Designing a minibinder against an Exiguobacterium DUF2750 protein

The target is a DUF2750 domain-containing protein from Exiguobacterium, and the sequence used may be just one domain of it.

Target sequence: MFGLSAETDNGWAYAPSIIETTDVLLFFSTPEGALACKAEEWEDYHLIELPLDLFVAGWLPNMADDGLLCGLDWSSDLKGMEYDPETVLETIEEAN

Starting binder, 84 residues: HRYNRRHYVIIVYDGDRVRLIINANITELDDGDYFVLFIVYEVDEEIKRYRLREVFDYIARSEEEAYEKLEEVAREYNGKIRER

The predicted pose of the binder on its target:
Amino acid sequence: MFGLSAETDNGWAYAPSIIETTDVLLFFSTPEGALACKAEEWEDYHLIELPLDLFVAGWLPNMADDGLLCGLDWSSDLKGMEYDPETVLETIEEAN
Amino acid sequence: HRYNRRHYVIIVYDGDRVRLIINANITELDDGDYFVLFIVYEVDEEIKRYRLREVFDYIARSEEEAYEKLEEVAREYNGKIRER
């Protein structure tokens, strides 16, 4: 998995949810998809690879505990589906 | 696979009010490393809600290093650590 992170703040890119009163953390299956979103407020963010192990073991469970949503492969205009981290976790575990 | 996770919170005050709440989650990985995820919320007293401010992680080579990172983050924000 890939994403954008602020170098100075070590902060992962996120956007407000359009369907819930929470935020959506953004993740990408390709580096090209992540870099396509590197504009405006995220211009100074850098590409970072997130190992699938850390995504499954660390990120998704902790996001679920906090009620954060998962945005997968959003388009460069920052549009895409918002997923429950538990659903993403189940999908990944079933594929393996 | 089930992972052992420990939950801490760093509470950052501005005078008597809470300014930030940082959830710090330590996960023991299969290879013996420790994954730490920090989720920083700003407390908005006017609407009585938390607003997400930052999410970042750290990979520690030992449990001791994970706790040292937790203390370092608490120090950077001038916060107090509590077990959740």

The target site has a helical part, where hydrophobic L54 and W59 lie near polar N62 and acidic D65 and D66. It also includes an acidic loop running from D9 to W12, and strand residues Y14, D23 and L25. The binder meets this surface mainly with its four strands.

All structures and binding outcomes here come from computation rather than measurement. Each trial changes binder residues in the template, meaning the best design so far, and is compared with it.

1. The changes are R5→M in strand 1 and R53→P in strand 4. R5 forms a salt bridge with target D65, and the backbone of R53 hydrogen-bonds to target Y14. The result is a large predicted loss. No reliable bound pose emerges. Methionine cannot form the salt bridge, and proline may distort the strand beside Y14, so either change could be responsible.

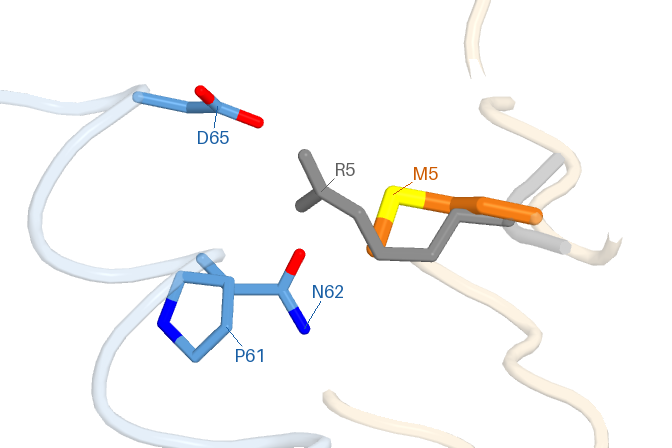
R5→M laid onto the earlier design's pose near target P61, N62 and D65, with the old side chain gray, the new one orange and target residues blue. Only one of the repeated predictions is pictured each time, with dashes for its possible hydrogen bonds; the text goes by what most predictions agree on, which may be fewer bonds.

2. Y50→R replaces a strand 4 tyrosine that has no steady contact with the target. This gives a predicted gain, and R50 enters the template. The arginine hydrogen-bonds to the backbone of target D66, and its long, positive side chain probably suits this acidic region.

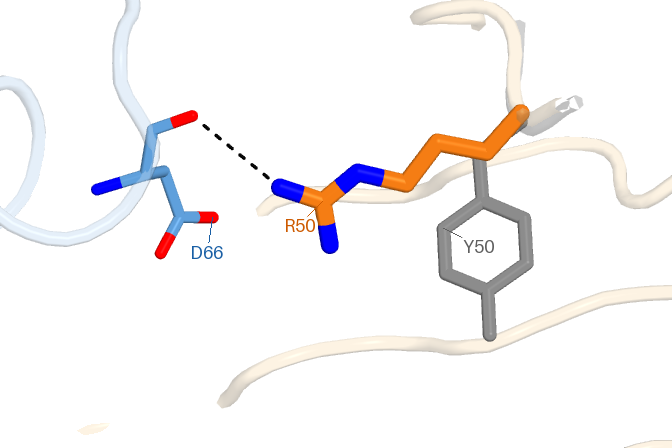
Y50→R with target D66.

3. D16→G alters a loop residue with no lasting target contact, while D57→P replaces a strand 4 residue that hydrogen-bonds to target W59 and rests against it. Together they bring a predicted gain, and both are carried forward. G16 makes no steady contact, and P57 stays against W59 without the hydrogen bond. A nonpolar ring may suit the tryptophan better than a carboxylate does, and removing negative charge may also help against an acidic target.

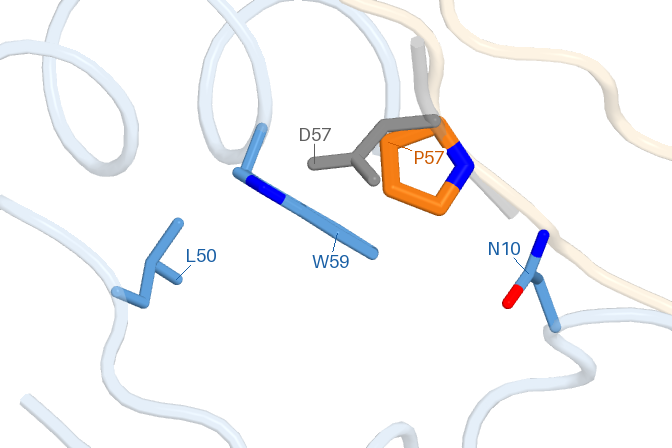
D57→P with target N10, L50 and W59.

4. R53→K and E54→K are neighbors in strand 4. R53 bonds to target Y14 through its backbone, and E54 puts a negative charge close to target D9. A predicted gain follows, so the template takes both lysines. K53 keeps the backbone bond, while K54 lies against target D9 and G11 and forms a salt bridge with D9. Turning repulsion into attraction is the likely explanation, although neither change is tested alone.

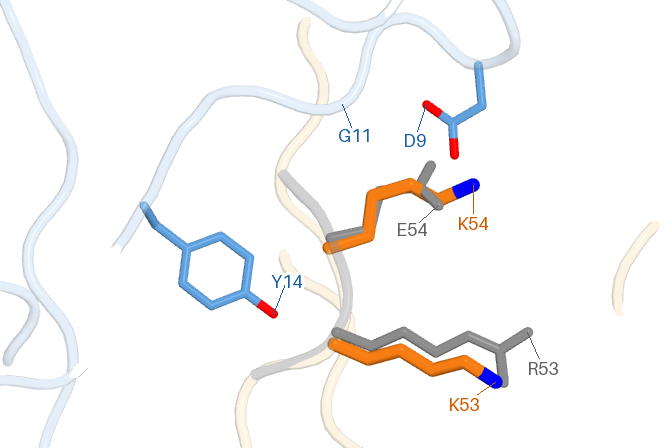
R53→K and E54→K with target D9, G11 and Y14.

5. D14→E in strand 1 and E42→D in strand 3 exchange acidic residues that have no steady target contacts. Predicted binding is about the same, and the template stands. The new residues do not engage the target either, and the charge is conserved, which probably explains the indifference.

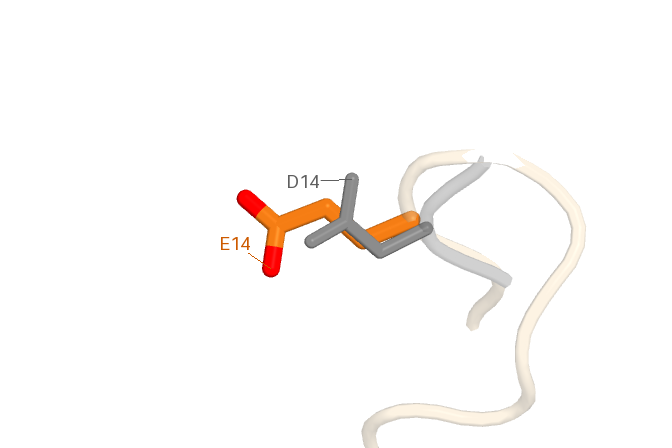
D14→E, with no target residue close enough to draw.

6. This trial pairs L52→A with K54→R in strand 4. L52 rests against target Y14 and D23 and bonds to Y14 through its backbone; K54 touches target G11 and pairs with D9. The predicted loss is large. A52 makes backbone bonds to Y14 and D23 but no longer packs against Y14, while R54 retains the salt bridge. Elsewhere, binder N25 and T27 gain hydrogen bonds and R5 loses its bond to target N62. Alanine may be too small to cover the tyrosine, though the arginine could share the blame.

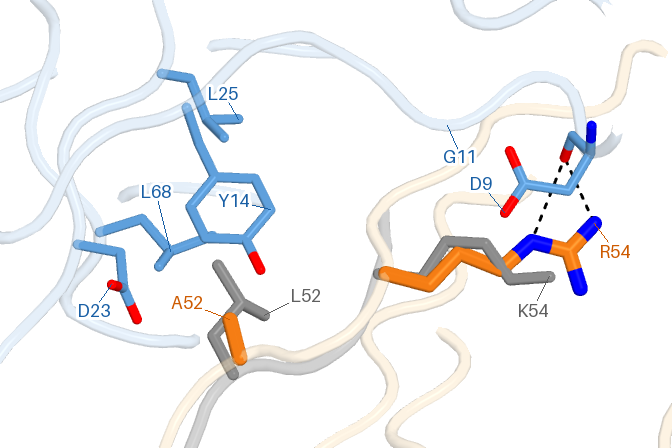
L52→A and K54→R with target D9, G11, Y14 and D23.

7. L52→I and K54→R revisit the leucine beside target Y14 and D23 and the lysine paired with target D9. They produce a large predicted loss. I52 keeps the leucine's partners and also reaches target L68, while R54 touches target D9 and N10 without a salt bridge. Binder R5 loses its bond to target N62, and binder F35 loses contact with target L54. Since this trial and the previous one share R54, arginine may fit less well than lysine, but a specific need for leucine at 52 is also possible.

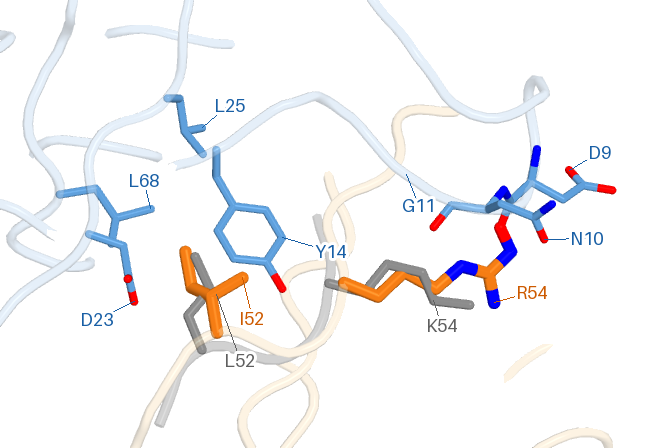
L52→I and K54→R with target D9, N10, Y14, D23 and L68.

8. N4→P falls in a loop and Y67→D in the binder's first helix, and neither original residue holds a target contact. The prediction is essentially unchanged, so neither is adopted. P4 and D67 also stay out of the interface, which is presumably why such different chemistry is tolerated.

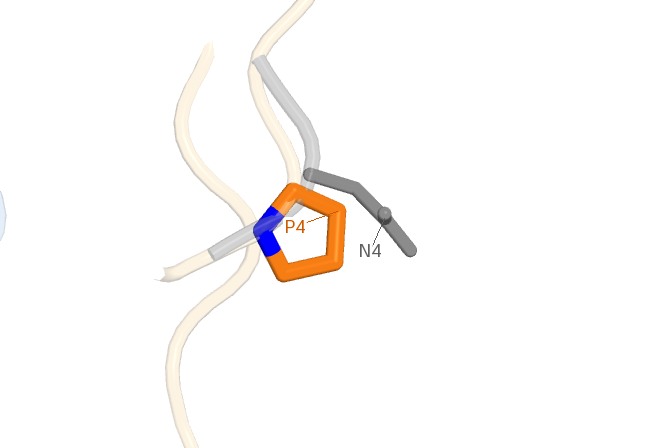
N4→P, with no target residue near enough to show.

9. L52→P and K54→E replace the strand 4 residues that meet target Y14 and D23, and target D9 and G11, respectively. The pair causes a large predicted loss. The binder can no longer be placed on the target with confidence. Proline lacks a backbone amide hydrogen and may disturb the strand near Y14, and glutamate would restore a like charge beside D9.

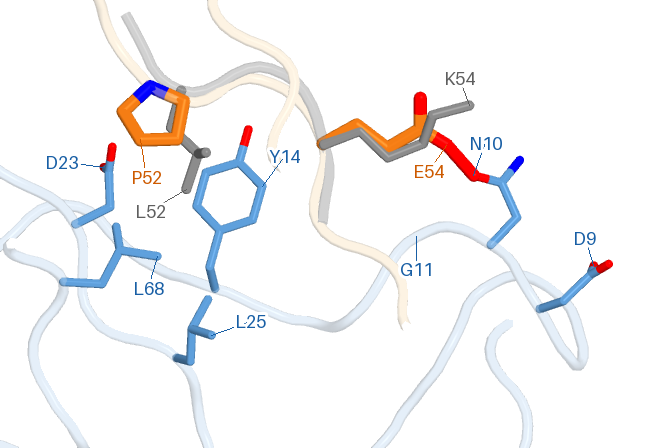
L52→P and K54→E with target D9, G11, Y14 and D23.

10. G16→D restores a starting residue and comes with N78→G; both are loop positions without steady target contacts. There is no appreciable predicted gain or loss, and the template keeps G16 and N78. Neither new residue engages the target, although binder R5 loses its hydrogen bond to target N62. This hints that P57 mattered more than G16 in trial 3, provided N78→G is not masking an effect.

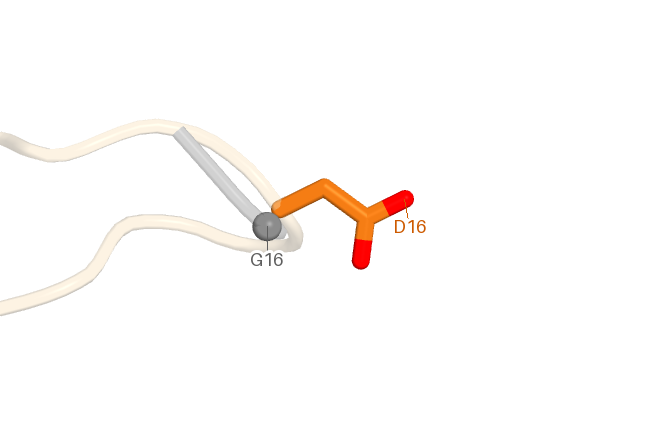
G16→D, with no target residue within drawing range.

11. F35→H and L37→Y both lie in strand 3. F35 sits against target L54, G58 and W59, and L37 against target W59 and N62. The outcome is a large predicted loss. The new residues touch the same partners, so the contacts alone do not explain it. One possibility is that the patch around W59 is poorly matched by a more polar histidine or a bulkier tyrosine.

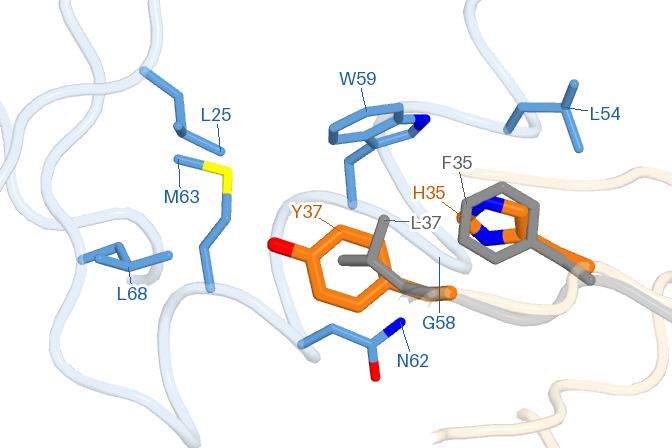
F35→H and L37→Y with target L54, G58, W59 and N62.

12. F35→K changes only the phenylalanine covering target L54, G58 and W59. On its own it brings a large predicted loss. No dependable complex is modelled. A flexible, charged side chain is probably a poor substitute for an aromatic ring on this hydrophobic patch, even though the target as a whole is acidic.

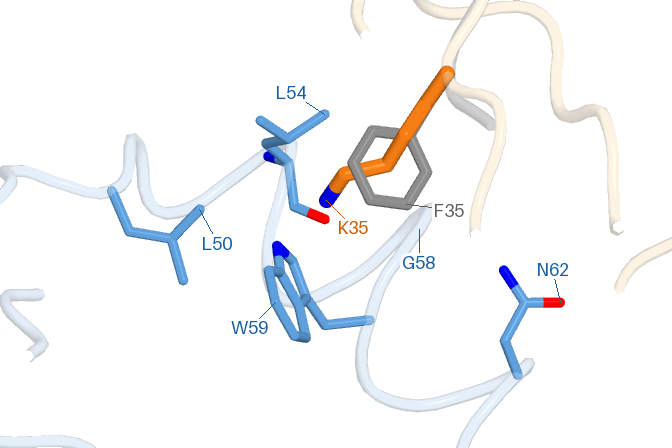
F35→K laid onto the earlier design's pose near target L54, G58 and W59.

13. R50→Q and F56→L both alter strand 4. In the current template, R50 only grazes target D66, and F56 lies against target N10. This trial gives a predicted loss. Q50 has no steady contact, and L56 just brushes target G11. Binder K54 and V55 make new contacts along the target loop, but K54 loses its salt bridge with D9. The cost may come from that rearrangement, from the missing positive charge at 50, or from both.

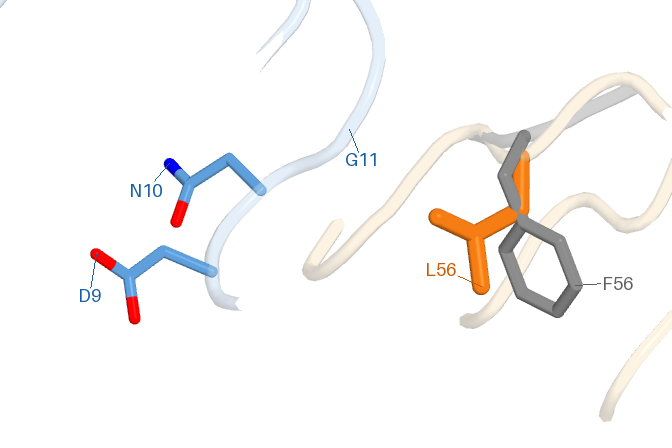
F56→L with target D9, N10 and G11.

14. N23→R in strand 2 accompanies F35→R in strand 3. N23 hydrogen-bonds to target D66, and F35 covers target L54, G58 and W59. A large predicted loss results. The bound pose is uncertain, as it is with lysine at 35. Putting a charge in place of the phenylalanine could be enough to explain this, so the effect of R23 remains unknown.

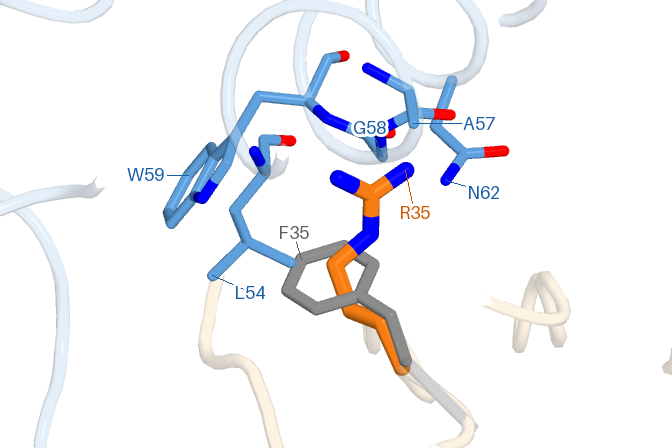
F35→R laid onto the earlier design's pose near target L54, G58 and W59.

15. I39→F enlarges a strand 3 residue that touches target D66 and L68. Predicted binding stays about level, and the template retains isoleucine. F39 keeps those partners and adds target N62 and M63. Binder R50 regains its bond to the D66 backbone, while binder L37 loses contact with N62. The position seems to have room for a larger hydrophobic group without benefiting from it.

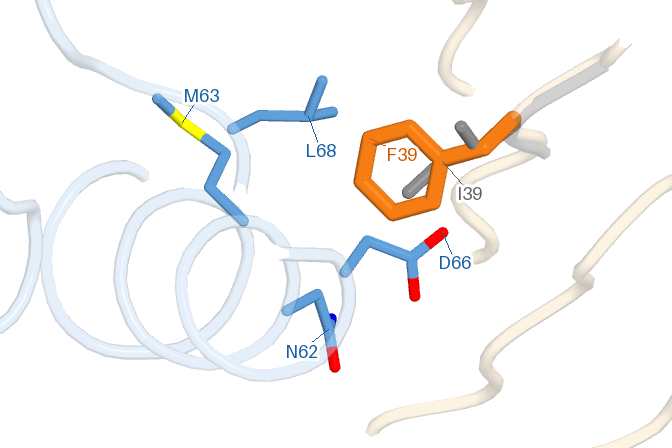
I39→F with target N62, M63, D66 and L68.

16. R5→I in strand 1 is combined with N23→Y in strand 2. R5 lies against target P61, hydrogen-bonds to N62 and forms a salt bridge with D65, while N23 bonds to target D66. The combination leads to a large predicted loss. I5 merely packs against P61 and N62, and Y23 scarcely reaches D66. Binder H7 gains a bond to D65, but binder Y41 loses its bond to D66. These acidic target residues probably need the polar partners that the changes remove.

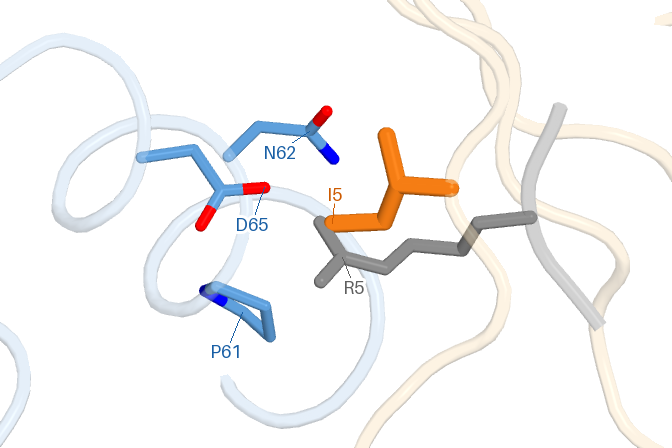
R5→I with target P61, N62 and D65.

The best design overall is the template established in trial 4. It carries D16→G, Y50→R, R53→K, E54→K and D57→P, and shows a large predicted gain over the start, with a confidently modelled interface.

Final binder sequence: HRYNRRHYVIIVYDGGRVRLIINANITELDDGDYFVLFIVYEVDEEIKRRRLKKVFPYIARSEEEAYEKLEEVAREYNGKIRER

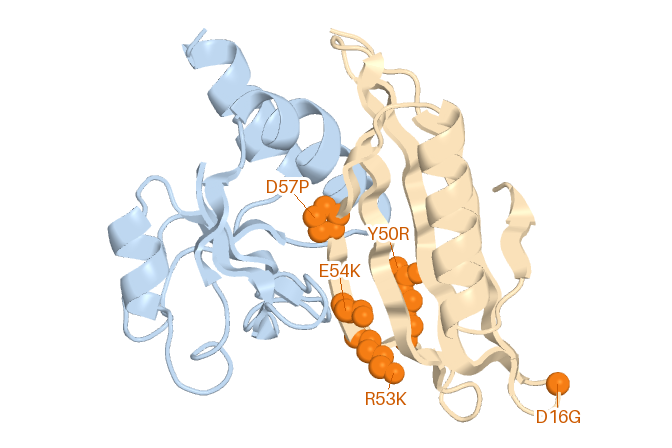
The whole final complex, with the target pale blue, the binder pale orange and side chains that differ from the start as orange spheres.

The predictions favor a binder that covers the patch around target L54 and W59 with nonpolar side chains, here F35, L37 and P57. The evidence is clearest for F35, since every replacement tried comes with a large predicted loss. Nearby, binder position 39 accepts isoleucine or phenylalanine.

Around that patch, they favor polar and positive partners for the target's acids: binder R5 for target D65, binder N23, Y41 and more loosely R50 for target D66, and binder K54 for target D9. They also favor a strand 4 whose backbone bonds to target W12 and Y14, with leucine at 52 and possibly phenylalanine at 56 supplying the packing.

The predictions argue against a positive charge at binder position 35. Less certainly, because the changes come in pairs, they also disfavor proline at 52 or 53, glutamate or arginine at 54, tyrosine at 23 or 37, and a hydrophobic residue at 5. Extra contacts alone do not ensure a predicted gain, and trials confined to positions outside the interface make little difference.